User: The target is an ArsR family DNA-binding transcriptional regulator from Bacillota. What site does this nanobody face?

Target: MSGINENRFDIEVIKALSDETRLEILFLIGKNEMNVNEIANNCRVSRPTISHHLQIMKRSGILTSRKEGKEIYYSTNMYKLTSLAESILYFVGW

Starting nanobody: QVQLQESGGGLVQPGGSLRLSCAASGSTFSMILVGWYRQAPGKQRELVAAIVVGIVIIYADSVKGRFTISRDNAKNTVYLQMNSLKPEDTAVYYCTAFLAGDRDFYWGQGTQVTVSS

Here is the predicted structure of the unmutated complex.
Amino acid sequence: MSGINENRFDIEVIKALSDETRLEILFLIGKNEMNVNEIANNCRVSRPTISHHLQIMKRSGILTSRKEGKEIYYSTNMYKLTSLAESILYFVGW
Amino acid sequence: QVQLQESGGGLVQPGGSLRLSCAASGSTFSMILVGWYRQAPGKQRELVAAIVVGIVIIYADSVKGRFTISRDNAKNTVYLQMNSLKPEDTAVYYCTAFLAGDRDFYWGQGTQVTVSS
Repeated sequence: MSGINENRFDIEVIKALSDETRLEILFLIGKNEMNVNEIANNCRVSRPTISHHLQIMKRSGILTSRKEGKEIYYSTNMYKLTSLAESILYFVGW
Repeated sequence: QVQLQESGGGLVQPGGSLRLSCAASGSTFSMILVGWYRQAPGKQRELVAAIVVGIVIIYADSVKGRFTISRDNAKNTVYLQMNSLKPEDTAVYYCTAFLAGDRDFYWGQGTQVTVSS
């Protein structure tokens, strides 16, 4: 039996979501688009800490960003999220 | 690190409605998927509905349009509103959660739903 082949999750996305603050950020953004100030104002940690978390989430692909003027806006990568959902449900042991 | 407790099951006539509740306790913050599975006697456990990080909602084809899953984060509770119930919906309904940190599922004890005349 190959246990390696049973790990069909996007590991980088799972690791990105294995943190309380990053999950809070994802819930906060939801299906919306938010700039760094909006995110930082609604989280309990410092702004440099928020920027660190956003970089991790962006590197995993669960968040995408765009620049408009001087602002950077983050949004949830719905394709990645849907793919994660499907892989988790497949993992239930089918 | 998560305990799940279902409630709201029971006996109902065809066409009726029930609302299932699943109360989560413990380290609930990392529950990235929450949902409902069901198992009828002699059948395999099957997905009913799931929510992923409060954003993606998935339903089994057999329940689309009749069942609605929702989550109240403030109460750490997941609901399944079941309308237009049919005899084939008879099963034990299990609440489940997938925790990202554990990369594993946690399950409730189940609640019986019986749809019969």

Advisor: A largely helical, hydrophobic surface. Binder CDR2 lies against target L26, L81 and A85, while CDR1, CDR3 and the framework cover target I88, L89, F91 and V92. Target S18, D19 and E20 form a polar edge. Numbering is sequential along each chain, not an antibody scheme. Every structure and binding outcome here is computed, not measured.

User: What happens with binder substitutions A to H at position 100 and F to S at position 105?

Advisor: Computed binding falls sharply. Binder A100 starts with a backbone hydrogen bond to target S18, and binder F105 covers target I88, F91 and V92. The variant has no reliable placement, so its contacts are unknown. The starting design remains the incumbent, the best so far.

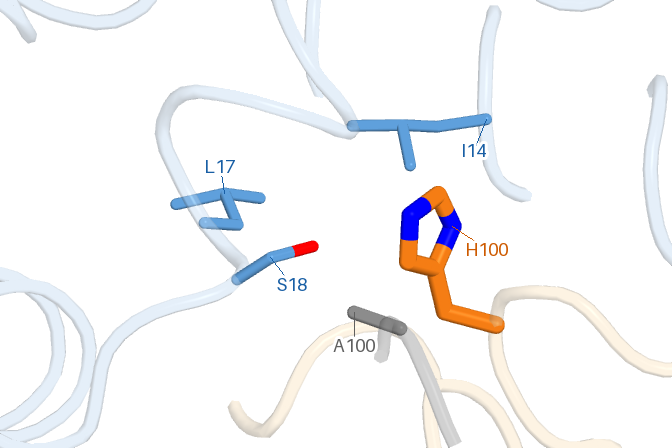
A to H at position 100, with the old side chain gray, the new orange, and target I14, L17 and S18 blue. Here and below, any dashes link polar atoms that lie close in one sampled model; some don't hold up in repeat predictions, and the text doesn't count them.

User: And V to L at position 53 with R to D at position 103?

Advisor: This variant is much less likely to bind, by the model. In the incumbent, V53 meets target L26 and L81, and R103 rests on target I11. Added bulk or reversed charge could be responsible, but no dependable pose shows which.

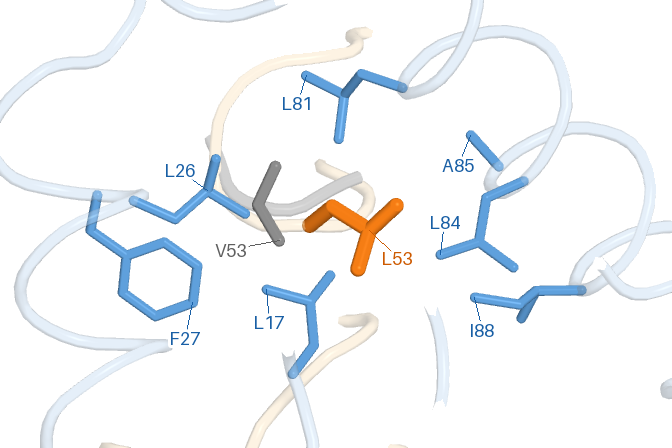
V to L at position 53, near target L26, F27 and L81.

User: What about S to T at position 30 and F to A at position 105?

Advisor: The prediction is about level, so the incumbent stays. Binder position 30 trades a faint contact with target L23 for packing against S18. Binder A105 only grazes target F91 and V92, suggesting that the ring's packing is dispensable or offset by threonine.

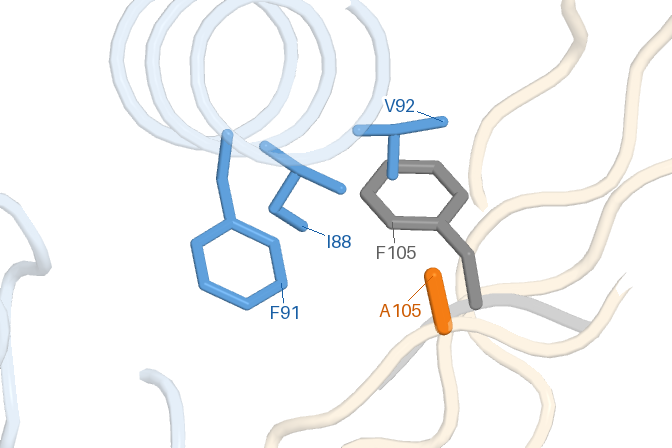
F to A at position 105, facing target I88, F91 and V92.

User: L to F at position 33, with F to S at position 105?

Advisor: The modelled interaction gets far weaker. Binder L33, in CDR1, originally sits against target I88 and L89, beside the patch under binder F105. Changing both may disrupt that shared surface, though the variant cannot be placed with confidence.

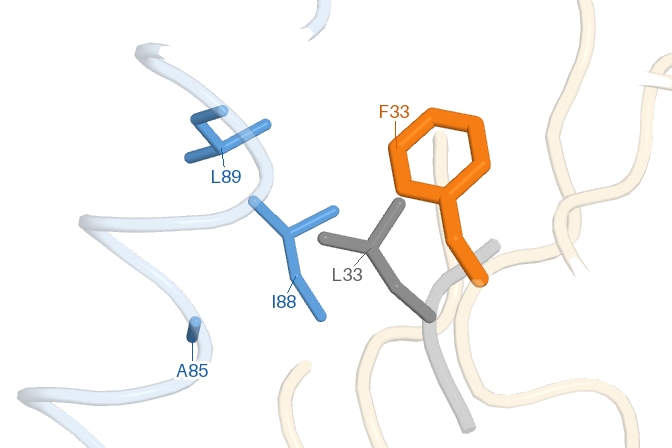
L to F at position 33, beside target A85, I88 and L89.

User: How about I to V at position 32 and L to Y at position 33?

Advisor: It comes out far behind in the prediction. Binder I32 bridges target L23 and I88, and valine shortens its reach, while tyrosine brings a hydroxyl toward hydrophobic target I88 and L89. Either might hurt, but the new arrangement is uncertain.

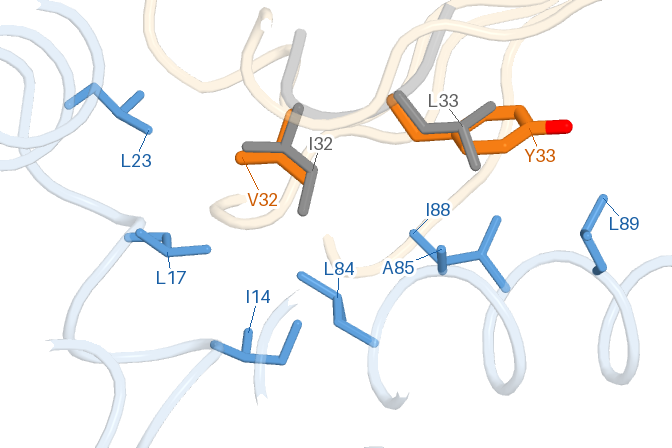
I to V at position 32 and L to Y at position 33, with target L23, I88 and L89.

User: Suppose I to V at position 32 accompanies F to L at position 105?

Advisor: That is expected to reduce affinity greatly. Both original binder residues touch target I88, and both replacements are smaller. Thinner packing there is plausible, with no trustworthy pose to confirm it.

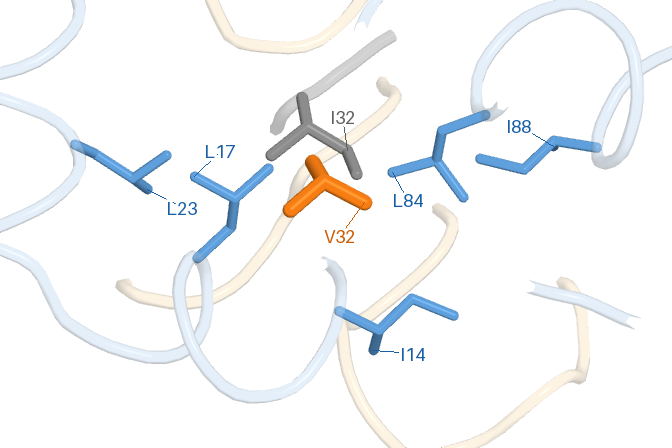
I to V at position 32, near target L17, L23 and I88.

User: And F to W at position 98 with F to L at position 105?

Advisor: Computed binding drops steeply. Binder F98, in CDR3, nestles among target F9, I88 and F91. The larger indole may fit poorly, but the variant's pose is unresolved and position 105 also changes.

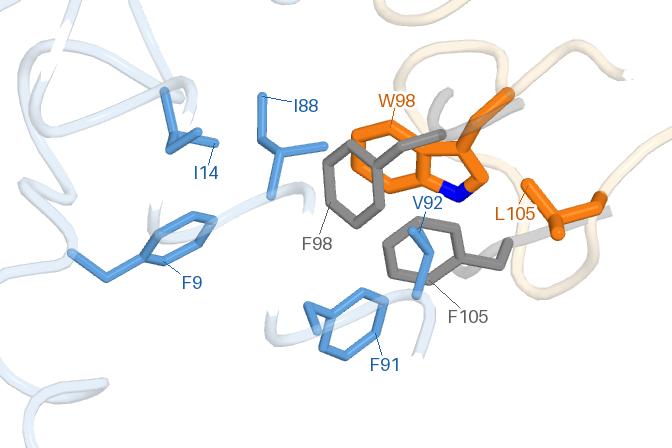
F to W at position 98 and F to L at position 105, with target F9, I88, F91 and V92.

User: What about V to L at both positions 52 and 56?

Advisor: The modelled interaction gets stronger, making this variant the incumbent. Binder V52 reaches only target A85, whereas L52 adds target L81 and L84. Binder L56 keeps target L81 and adds T82. The longer CDR2 side chains seem to cover this helix more fully, outweighing lost contacts between binder I32 and target I88 and between binder I58 and target L89. Neither leucine can be credited alone.

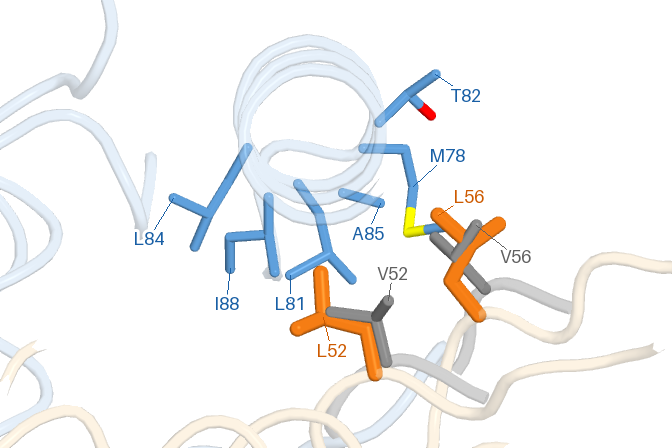
V to L at positions 52 and 56, against target L81, T82, L84 and A85.

User: From there, A to M at position 50 and F to L at position 105?

Advisor: It falls behind in the prediction. Binder position 50 merely swaps a glancing contact with target L89 for one with A85. Binder L105 keeps target V92 but loses I88, and binder W107 loses target V92. Methionine apparently offers little in return.

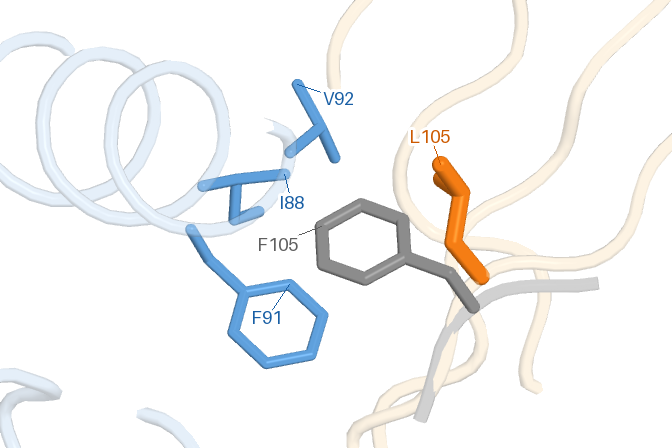
F to L at position 105, beside target I88, F91 and V92.

User: F to P at position 29, with F to L at position 105?

Advisor: Binding becomes far less likely, by the model. Binder F29 lies along target D19 and E20, while P29 only brushes target L23. Binder L105 loses target I88, and binder Y37 and W107 lose target V92, despite some gains elsewhere. Proline may reshape CDR1, compounding the lost packing.

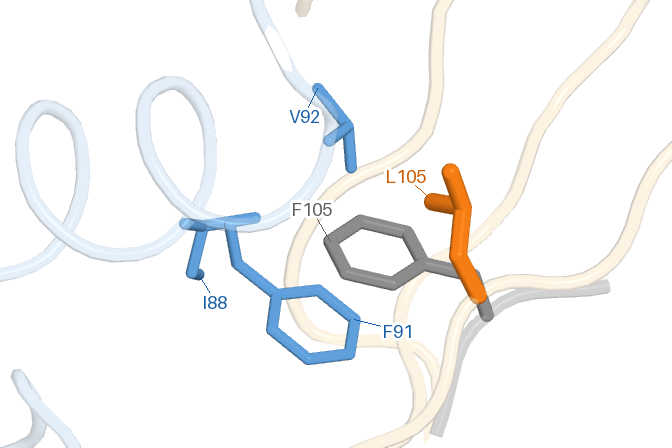
F to L at position 105, with target I88, F91 and V92.

User: How about F to S at position 29 and G to R at position 101?

Advisor: Computed binding holds roughly steady, and the incumbent stands. Binder S29 retains target E20 but loses D19. Binder R101 hydrogen bonds to the backbone of target S18, which glycine hardly reaches, and binder I32 regains target I88. Gains and losses may cancel.

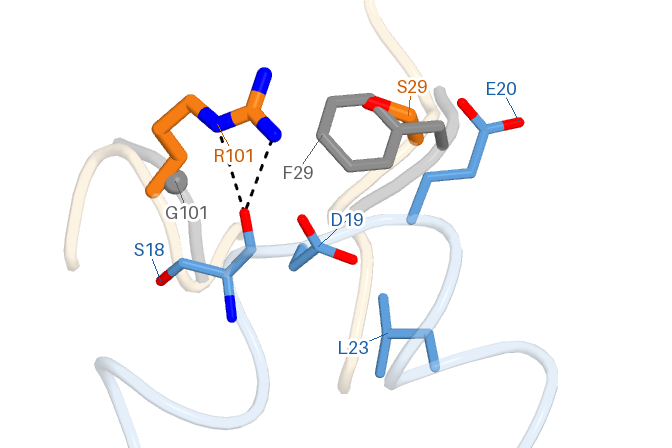
F to S at position 29 and G to R at position 101, near target S18, D19 and E20.

User: And F to N at position 29 with F to M at position 105?

Advisor: Expected affinity is essentially unchanged, so neither is kept. Binder N29 gives up the ring's packing and just skims target E20. Flexible, hydrophobic binder M105 preserves target I88 and V92 and adds F91, perhaps compensating.

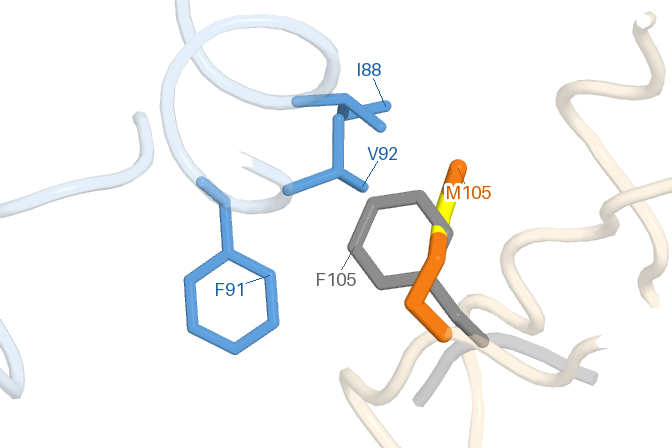
F to M at position 105, facing target I88, F91 and V92.

User: What of L to G at position 52 and G to Y at position 101?

Advisor: The modelled interaction weakens greatly. Glycine removes the binder side chain covering target L81, L84 and A85, while tyrosine adds bulk near target S18. Lacking a credible pose, either cause remains possible.

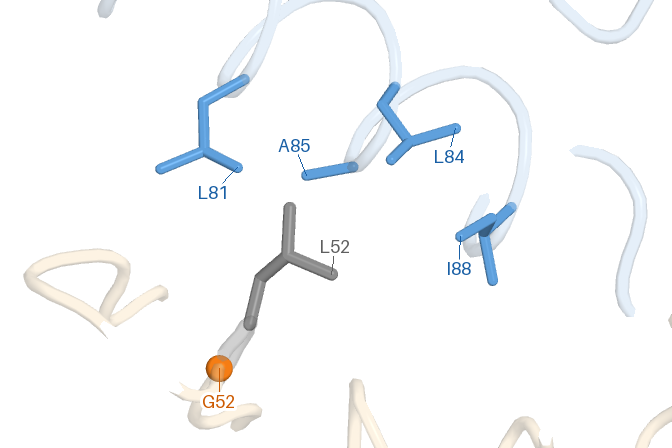
L to G at position 52, laid onto the earlier design's pose, with target L81, L84 and A85.

User: L to N at position 33, plus A to Y at position 100?

Advisor: This variant trails far behind in the prediction. Polar asparagine probably suits target I88 and L89 less than leucine does, and tyrosine may crowd target I14, L17 and S18, which binder A100 lightly touches. Its actual contacts are uncertain.

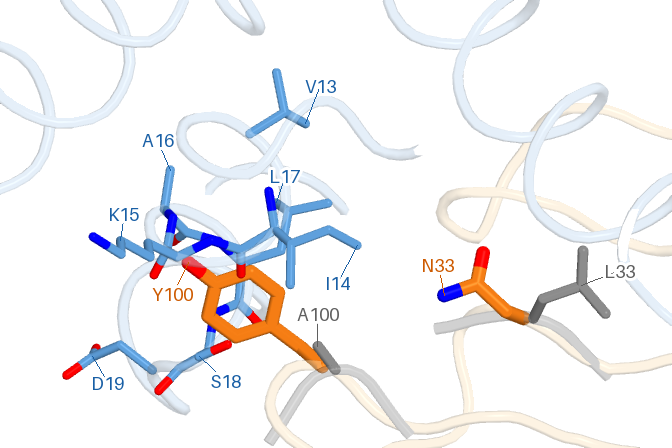
L to N at position 33 and A to Y at position 100, laid onto the earlier design's pose, with target I14, L17 and S18.

User: What about S to N at position 30 and F to Y at position 105?

Advisor: It is about equally likely to bind, by the model, and is not carried forward. Binder N30 stays peripheral, near target S18 and L23. Binder Y105 keeps the ring's contacts, adds target F91 and hydrogen bonds to the backbone of target I88. The contacts do not explain why these additions bring no advantage.

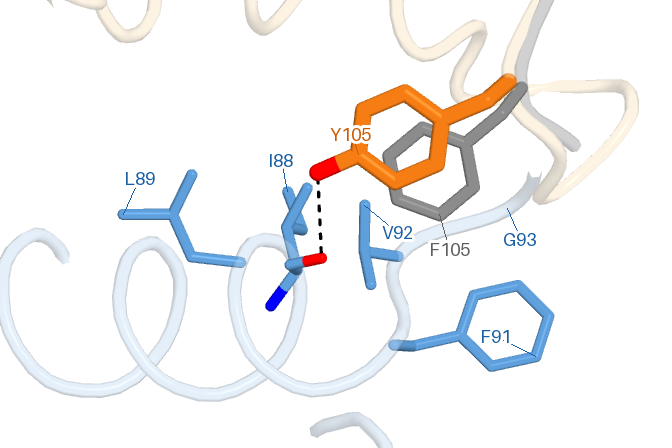
F to Y at position 105, beside target I88, F91 and V92.

User: And G to S at position 101 with F to A at position 105?

Advisor: Computed binding goes up, and this variant becomes the incumbent. Binder S101, like glycine, scarcely touches target S18, and binder A105 gives up close packing on target I88 and V92. The gains lie elsewhere: binder I32, Y37 and T96 pick up target I88, G93 and V92, respectively. Removing the ring may let neighbors settle closer, and serine may steady CDR3, but their contributions cannot be separated.

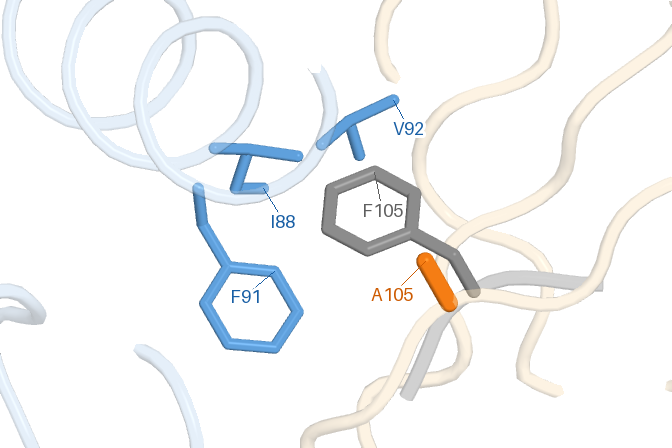
F to A at position 105, near target I88, F91 and V92.

User: From there, S to T at position 30 and I to G at position 55?

Advisor: The pair is expected to reduce affinity. Binder I55 spans target L26, G30, K31, M78 and L81, whereas glycine makes no lasting contact. Binder L52 and V53 also lose target L84 and L81, respectively. Binder T30 packs more firmly than serine, against target S18 and L23, but apparently cannot replace that anchor.

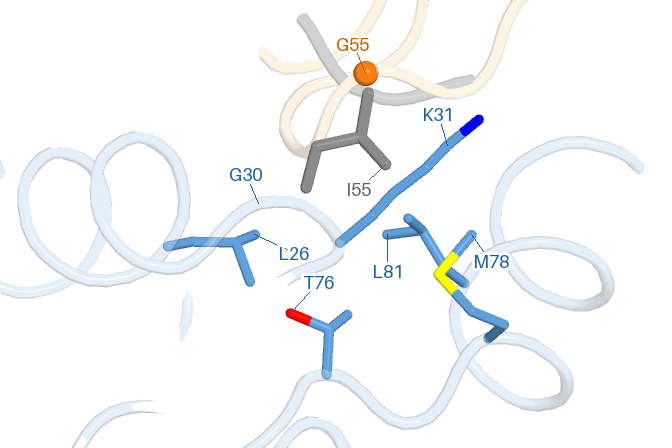
I to G at position 55, among target L26, G30, K31, M78 and L81.

User: How about L to F at position 33 and I to L at position 58?

Advisor: The prediction is roughly even, leaving the incumbent in place. Binder F33 contacts target I88 and L89 as leucine does. Binder L58 firms up a light contact with target L89, while binder T96 loses target V92. A ring therefore seems tolerable at position 33 in this background.

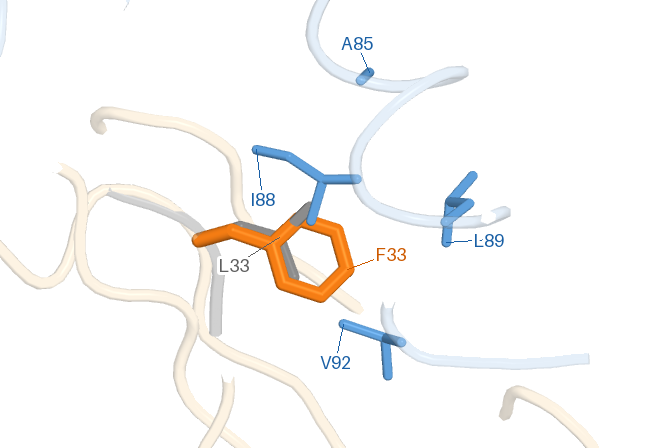
L to F at position 33, against target A85, I88 and L89.

User: Which design is best overall, and what does this target want?

Advisor: The best carries V to L at positions 52 and 56, G to S at position 101 and F to A at position 105. It comes out far ahead of the start in the prediction, with a confidently modelled interface.

Final nanobody: QVQLQESGGGLVQPGGSLRLSCAASGSTFSMILVGWYRQAPGKQRELVAAILVGILIIYADSVKGRFTISRDNAKNTVYLQMNSLKPEDTAVYYCTAFLASDRDAYWGQGTQVTVSS

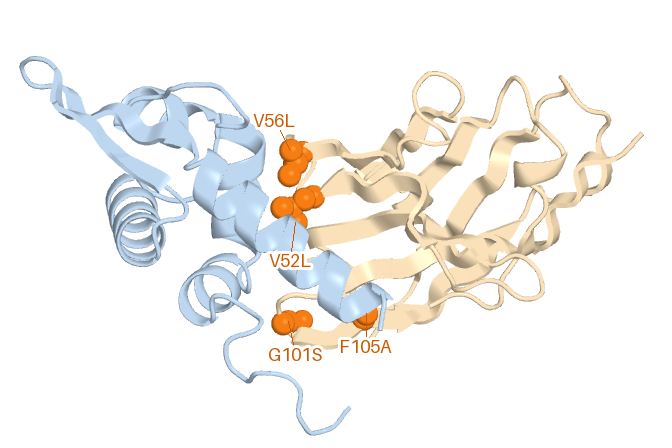
The whole final complex, with the target pale blue, the binder pale orange and side chains differing from the start as orange spheres.

The predictions favor an aliphatic CDR2 around target L81, with binder L52 and L56 along the helix and V53 and I55 reaching target L26. Binder I32, L33 and aromatic F98 cover the hydrophobic patch around target I88, while binder Y37, T96 and W107 surround target V92. Binder Y37 and A100 hydrogen bond to target L89 and S18, respectively. Binder position 105 needs no ring: alanine is favored alongside S101, and methionine or tyrosine appears tolerable.

The predictions discourage glycine at binder position 52 or 55, proline at 29, valine at 32, asparagine or tyrosine at 33, bulky rings at 100, and serine or leucine at 105. Each appears only with a second substitution, so these cautions are inferences from pairs.